# Reading a nanobody interface with a RelE/ParE family toxin

The target was a type II toxin-antitoxin system RelE/ParE family toxin.

Target sequence: MAEYHLEIGRSAERELENLEPRLGRRILASIETLASVPRPRQARKLVGSANSFRLRIGQYRVLYQVDDNTRIVTVVAIGHRRDIYR

Starting nanobody, numbered sequentially along the chain: EVQLVESGGGLVQPGGSLTLSCAASGFAFWLSIMAWYRQAPGKKRELVAYILGPENTHYMDSVKGRFTISRDNAKNSVYLQMNSLRAEDTAVYYCAKAKSLRLLRGDDDHAYWGQGTLVTVSS

Predicted structure:
């Protein structure tokens, strides 16, 4: 139906680039589906945010934002669960 | 060093089809936004299409439904399938790599460029 455009912030891009290639590609493939389904069942809305979400992919967490007006999904951070929950 | 080499341009009749190819090297191809731009004589270069992956593509309105952008990460290649070609599609077509994973804005400062391949649509 409505298509969203995926944008990956600089921090998330660097994290993907530093991962083992197979893992990085799997995470990227999961992130790409957000363009079709920006709020999948497994995503959690972040407390205190109107449009920020967290998605779990194995031991990694993807933090992203959804702007329904511009139809842009922005991945702002990717990290191992230990690094992202300090 | 980013290198982009286009191929597949040529002369074609209106209504015809053509496939452009772009061989890429010098960067992590799988983690890139790739694009096709075109420039007709006397006109500004314009974004035709871009791709991050199968679920994240974009097309300019005048080519939507006629052109298809695709990529093959195993071959480090991006393609533009052009169908139902019209005289107004005549241009030099450029393969481009965005400098980041942000949306392309159609500005030269946002991409690395190939040398281009000429497409001529003429009866």
């Amino acid at each position: 139906m409505a298509e969203y455009h995926l944008e990956i912030g600089r921090s998330a891009e660097r994290e993907l680039e530093n991962l083992e290639p197979r893992l990085g590609r799997r995470i990227l493939a999961s992130i790409e589906t957000l363009a079709s389904v920006p709020r999948p069942r497994q995503a959690r809305k972040l407390v205190g945010s109107a449009n920020s979400f967290r998605l779990r992919i194995g031991q990694y967490r993807v933090l992203y934002q959804v702007d329904d007006n511009t139809r842009i999904v922005t991945v702002v951070a990717i990290g191992h669960r230990r690094d992202i929950y300090r | 060093e980013v290198q982009l080499v286009e191929s597949g341009g040529g002369l074609v009749q209106p209504g015809g089809s053509l496939t452009l190819s772009c061989a890429a090297s010098g960067f992590a191809f799988w983690l890139s936004i790739m694009a096709w731009y075109r420039q007709a004589p006397g006109k500004k270069r314009e974004l035709v299409a871009y791709i991050l992956g199968p679920e994240n593509t974009h097309y300019m309105d005048s080519v939507k439904g006629r052109f298809t952008i695709s990529r093959d990460n195993a071959k480090n290649s991006v393609y533009l399938q052009m169908n139902s070609l019209r005289a107004e599609d005549t241009a030099v077509y450029y393969c481009a790599k965005a400098k980041s994973l942000r949306l392309l804005r159609g500005d030269d400062d946002h991409a690395y460029w190939g040398q281009g391949t000429l497409v001529t649509v003429s009866s």

Every structure and outcome here was predicted by computer, and none was checked by experiment.

## CDR2 and CDR1 against the target's strand and helix

The first mutant put glycine in place of the binder's Leu52 and ranked far worse than the start, which remained the baseline. This CDR2 leucine had rested on Leu6 in a target strand. With glycine, the binder could not be placed reliably, so there were no new contacts to read. Lost hydrophobic packing and a floppier loop were both plausible causes.

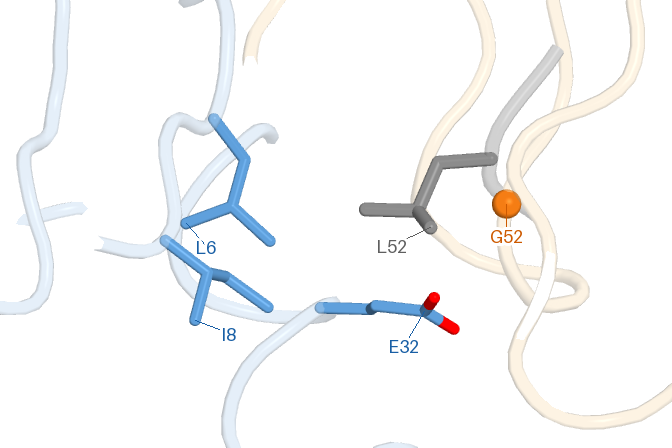
Glycine in place of Leu52 near target Leu6, Ile8 and Glu32, with the old residue gray, the new one orange and the target's residues blue. Only one of the repeated predictions is pictured each time, with dashes for its possible hydrogen bonds; the text follows the consensus of the predictions, so the two can differ.

Threonine in place of Ala28, in CDR1, came out far ahead in the prediction and became the baseline. Alanine had made no lasting contact, whereas threonine hydrogen-bonded to Glu17 on a target helix. Its small hydroxyl-bearing side chain probably suited that carboxylate. Elsewhere, binder Arg102 gained a salt bridge with target Glu7, and binder Glu55 left target Thr33.

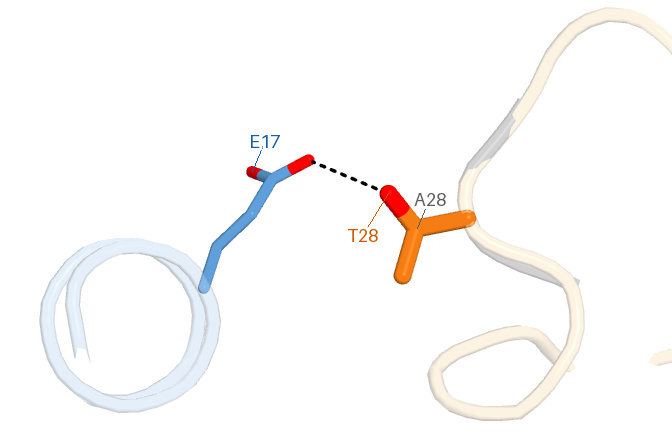
Threonine in place of Ala28, beside target Glu17.

## CDR3 and CDR2 around target His5, Glu7 and Glu32

Arginine in place of Leu103, in CDR3, was predicted to bind worse and was set aside. Leucine had lain against target His5, Glu7 and Ile72, with a backbone hydrogen bond to Glu7. Arginine kept the packing but exchanged that bond for a salt bridge to Glu7, apparently a poor trade on this baseline.

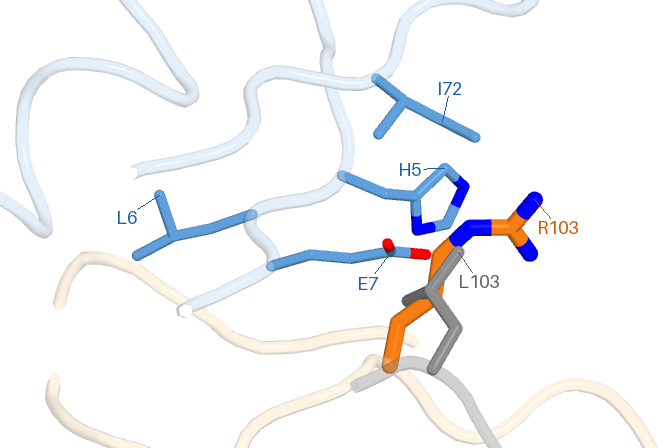
Arginine in place of Leu103, with target His5, Glu7 and Ile72.

A mutant with glutamate in place of Pro54 in CDR2 and valine in place of His110 in CDR3 ranked better, and both swaps joined the baseline. Proline had only grazed target Glu32; now binder Glu54 and Glu55 made backbone hydrogen bonds to it. Binder Leu52 also reached target Ile8, while binder Tyr50 lost its hydrogen bond to target His5. Removing proline frees a backbone NH, which may have helped. Position 110 had no stable contact before or after, but neither swap was tested alone.

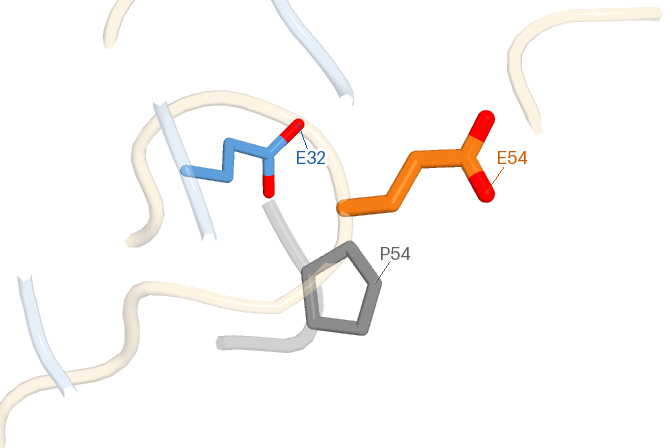
Glutamate in place of Pro54, beside target Glu32.

With glutamate in place of Asn56, in CDR2, the design fell far behind in the prediction, so asparagine stayed. Asparagine had leaned on target Leu6. Glutamate did too, adding a hydrogen bond to that residue's backbone and contact with target His5, but binder Leu52 slipped off target Ile8. The contacts alone did not explain so large a drop; another negative charge near target Glu32 may have been costly.

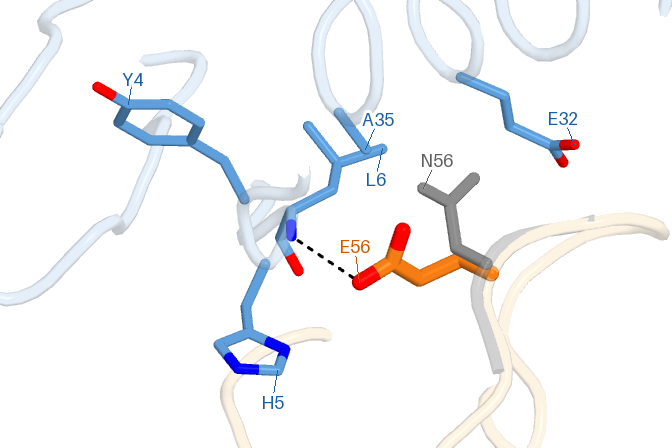
Glutamate in place of Asn56, with target His5, Leu6 and Glu32.

Arginine in place of Leu103 was tried again, now alongside Glu54 and Val110, and it ranked better and entered the baseline. This time it preserved the backbone hydrogen bond to target Glu7 and the packing against target His5 and Ile72, without packing on Glu7 or forming a salt bridge. Binder Tyr50 regained its bond to target His5. The same swap had given opposite results, perhaps because its surroundings decided whether the backbone bond survived.

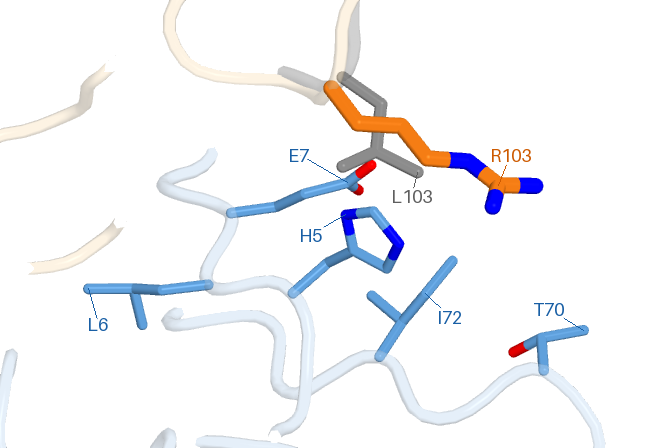
Arginine in place of Leu103, among target His5, Glu7, Thr70 and Ile72.

## The target helix around Glu13

Asparagine in place of Leu31, in CDR1, was predicted to bind far worse and was dropped. Leucine had nestled against target Glu13, Leu16 and Glu17, while asparagine merely brushed these and Leu28. Binder Arg103 also lost its backbone bond to target Glu7. Despite its glutamates, this patch seemed to favor an aliphatic partner for its leucine and the carbon stems of those acids.

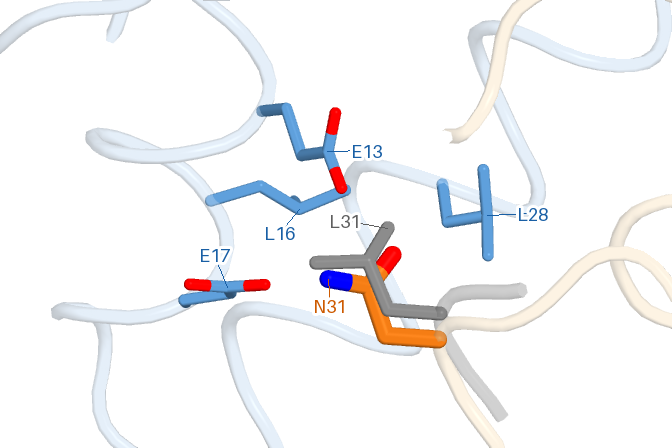
Asparagine in place of Leu31, with target Glu13, Leu16, Glu17 and Leu28.

Lysine in place of Glu55 in CDR2, together with serine in place of Leu101 in CDR3, ranked far worse, and the baseline held. Lysine retained the backbone bond to target Glu32. Serine kept leucine's backbone pairing and contact with target Ile8, but hydrogen-bonded to target Glu13 instead of packing against it. Lost hydrophobic bulk was a plausible cost, though it could not be separated from the charge reversal.

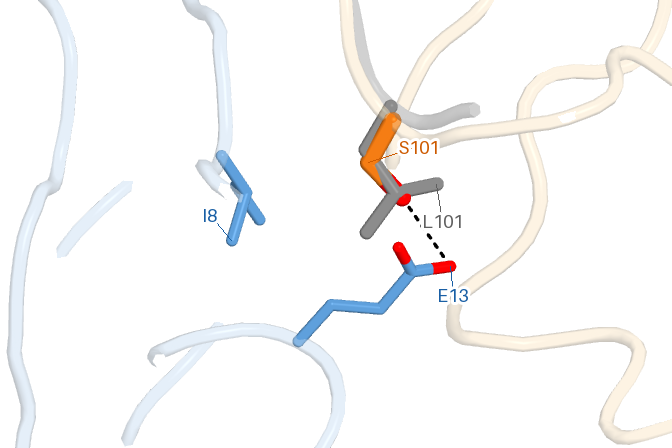
Serine in place of Leu101, beside target Ile8 and Glu13.

## Along the target strand from His5 to Ile8

Tyrosine in place of His58 in CDR2, with isoleucine in place of Arg103, came out about level in the prediction, and neither was adopted. Tyrosine only skimmed target His5, where histidine had packed. Isoleucine kept the backbone bond to target Glu7 and lay against it, but gave up target His5 and Ile72. Binder Tyr50 lost its bond to His5 as well. These contacts were either dispensable or offset by something they did not reveal.

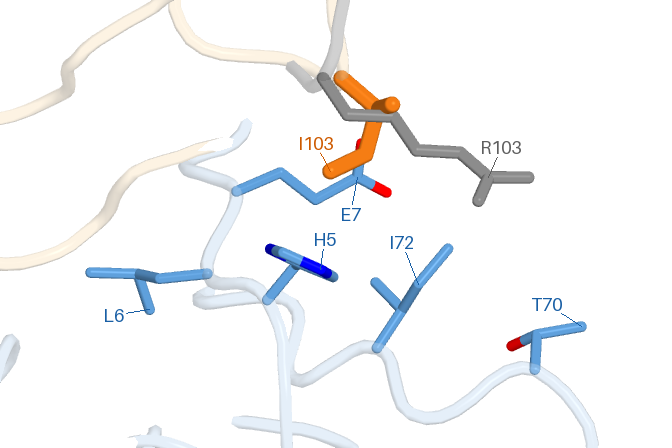
Isoleucine in place of Arg103, with target His5, Glu7 and Ile72.

The mutant carrying glycine in place of Glu54 and glutamate in place of Arg102 ranked far worse and was discarded. Glycine kept the backbone bond to target Glu32, which binder Leu52 and Gly53 now also contacted. In CDR3, Glu102 paired with the backbone of target Ile8, but arginine's packing and salt bridge with target Glu7 vanished. So did the hydrogen bonds from binder Thr28 and Arg103, and binder Asn56's contact with target Leu6. Repulsion from Glu7 was a likely contributor, though glycine's flexibility may also have mattered.

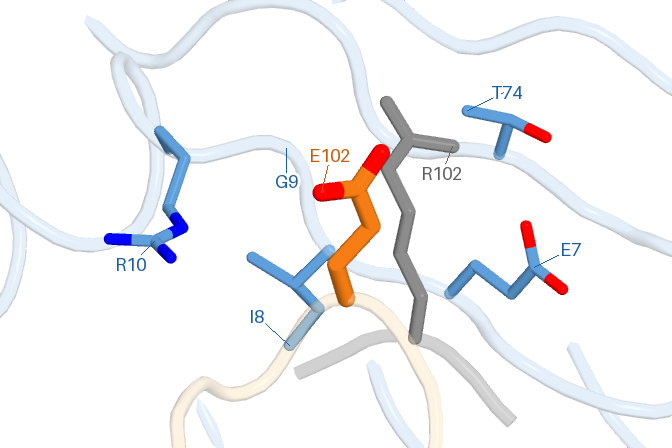
Glutamate in place of Arg102, near target Glu7, Ile8 and Arg10.

Phenylalanine in place of both Leu52 and Leu101 came out behind in the prediction, so the leucines stayed. Phe52 added target Leu28 and Glu32 to the existing contacts with Leu6 and Ile8, and Phe101 reproduced leucine's contacts with target Ile8 and Glu13. Binder Asn56, however, lost touch with target Leu6. One or both rings may have crowded the interface.

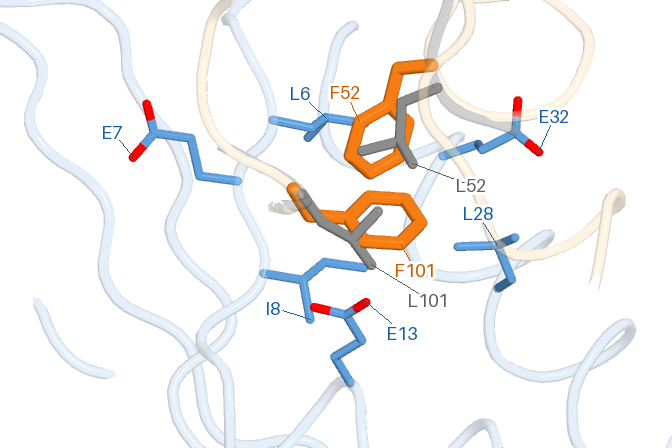
Phenylalanine in place of Leu52 and Leu101, with target Leu6, Ile8, Glu13, Leu28 and Glu32.

Asparagine in place of Arg102 was predicted to bind worse and was not kept. It still lay against target Glu7 but, being neutral, could not form the salt bridge. This lone swap suggested that the charge pairing itself was useful.

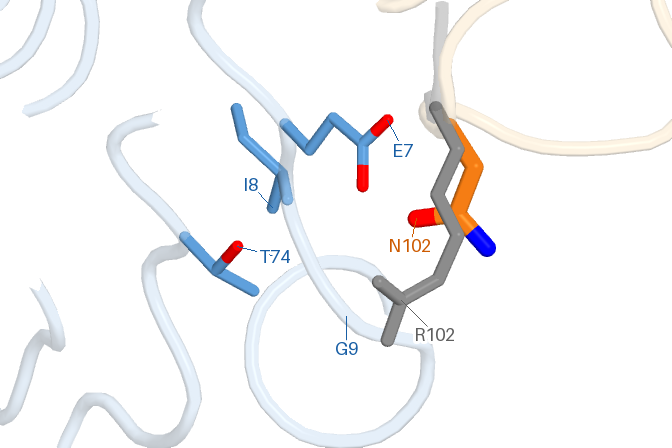
Asparagine in place of Arg102, near target Glu7, Ile8 and Thr74.

Tyrosine in place of Arg103 ranked worse, leaving the baseline unchanged. The ring packed against target Glu7 and Ile72, but arginine's contact with target His5 and its backbone bond to Glu7 were gone. As with the first arginine mutant here, losing that bond may have mattered.

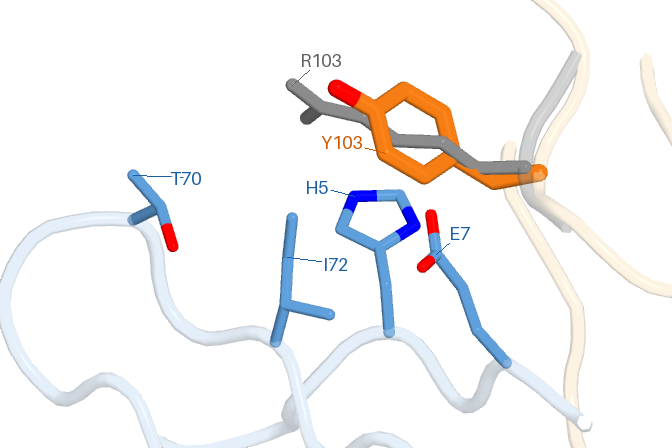
Tyrosine in place of Arg103, with target His5, Glu7 and Ile72.

## CDR1 and CDR3 at the target's helices

Glutamine in place of Trp30, in CDR1, came out far behind in the prediction, and tryptophan was retained. Its ring had covered target Gly24, Arg25 and Leu28, whereas glutamine reached only Arg25. Binder Thr28 lost target Glu17, and binder Leu31 lost Leu16 and Glu17, although binder Leu52 and Leu101 picked up contacts. Glycine leaves room on a helix for a broad ring, which probably anchored the whole loop.

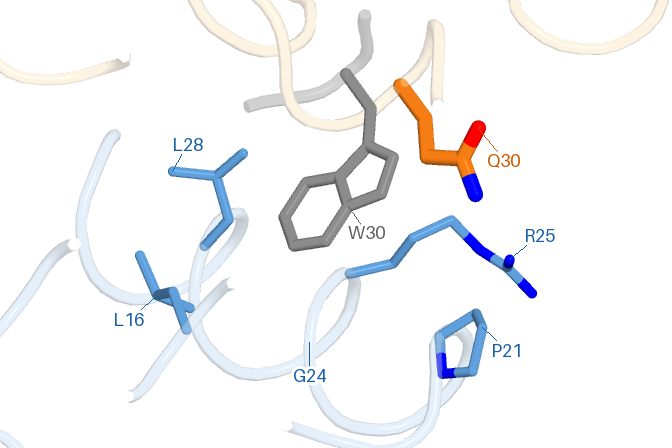
Glutamine in place of Trp30, with target Gly24, Arg25 and Leu28.

In CDR3, glutamine in place of Ser100 plus asparagine in place of Arg103 ranked worse, and neither was carried forward. Glutamine settled against target Arg10, which serine had scarcely reached. Asparagine kept target His5 and the backbone bond to Glu7, but packed on Glu7 instead of Ile72, and binder Tyr50 lost its bond to His5. Either swap could have been responsible; preserving the backbone bond was not enough.

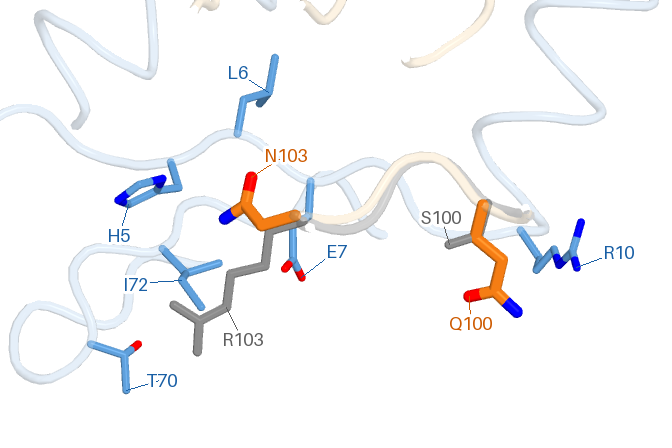
Glutamine in place of Ser100 and asparagine in place of Arg103, with target His5, Glu7, Arg10 and Ile72.

Histidine in place of Leu31, combined with methionine in place of Leu101, was predicted to bind far worse, and the baseline stood. Histidine held on to target Glu17 but lost Glu13 and Leu16, and binder Thr28's hydrogen bond disappeared. Methionine kept leucine's contacts and added target Leu16. The resemblance to the Asn31 mutant pointed toward position 31, without isolating it.

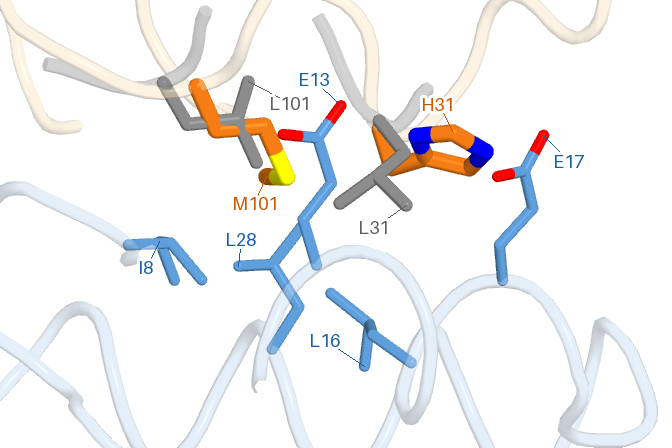
Histidine in place of Leu31 and methionine in place of Leu101, with target Ile8, Glu13, Leu16 and Glu17.

## The whole interface

The best design carried Thr28, Glu54, Arg103 and Val110. It ranked far better than the start, and its interface was predicted with confidence.

Final sequence: EVQLVESGGGLVQPGGSLTLSCAASGFTFWLSIMAWYRQAPGKKRELVAYILGEENTHYMDSVKGRFTISRDNAKNSVYLQMNSLRAEDTAVYYCAKAKSLRRLRGDDDVAYWGQGTLVTVSS

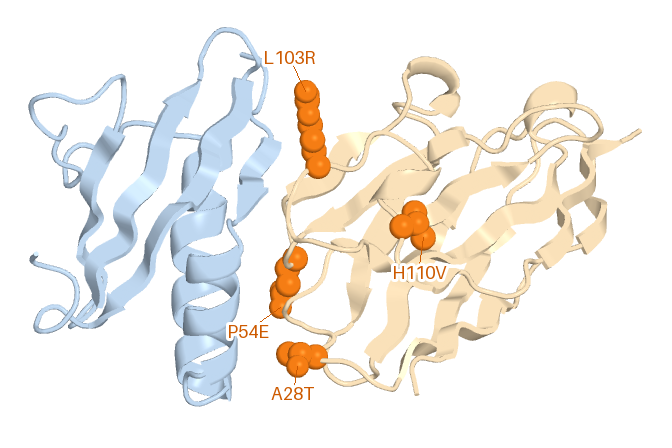
The final complex, with the target pale blue, the binder pale orange and the side chains that differ from the start as orange spheres.

Against the target's helices, the predictions favored a small hydrogen-bond donor at binder position 28, a broad aromatic ring at 30 and leucine at 31. Along the strand, they favored leucines at binder positions 52 and 101, the latter pairing its backbone with target Ile8, plus neutral asparagine at 56 and a positive charge at 102 for target Glu7. Backbone bonds from binder positions 54 and 55 to target Glu32 accompanied a gain. Arginine at 103 was favored only on the later baseline, where it kept the backbone bond to Glu7.

The predictions disfavored glycine at 52, the polar replacements tried at 30 and 31, an acid at 56, loss of the positive charge at 102 and tyrosine at 103. Evidence against serine or phenylalanine at 101, and phenylalanine at 52, came only from paired swaps. Added contacts alone were a poor guide, since several mutants gained them locally while losing others across the interface.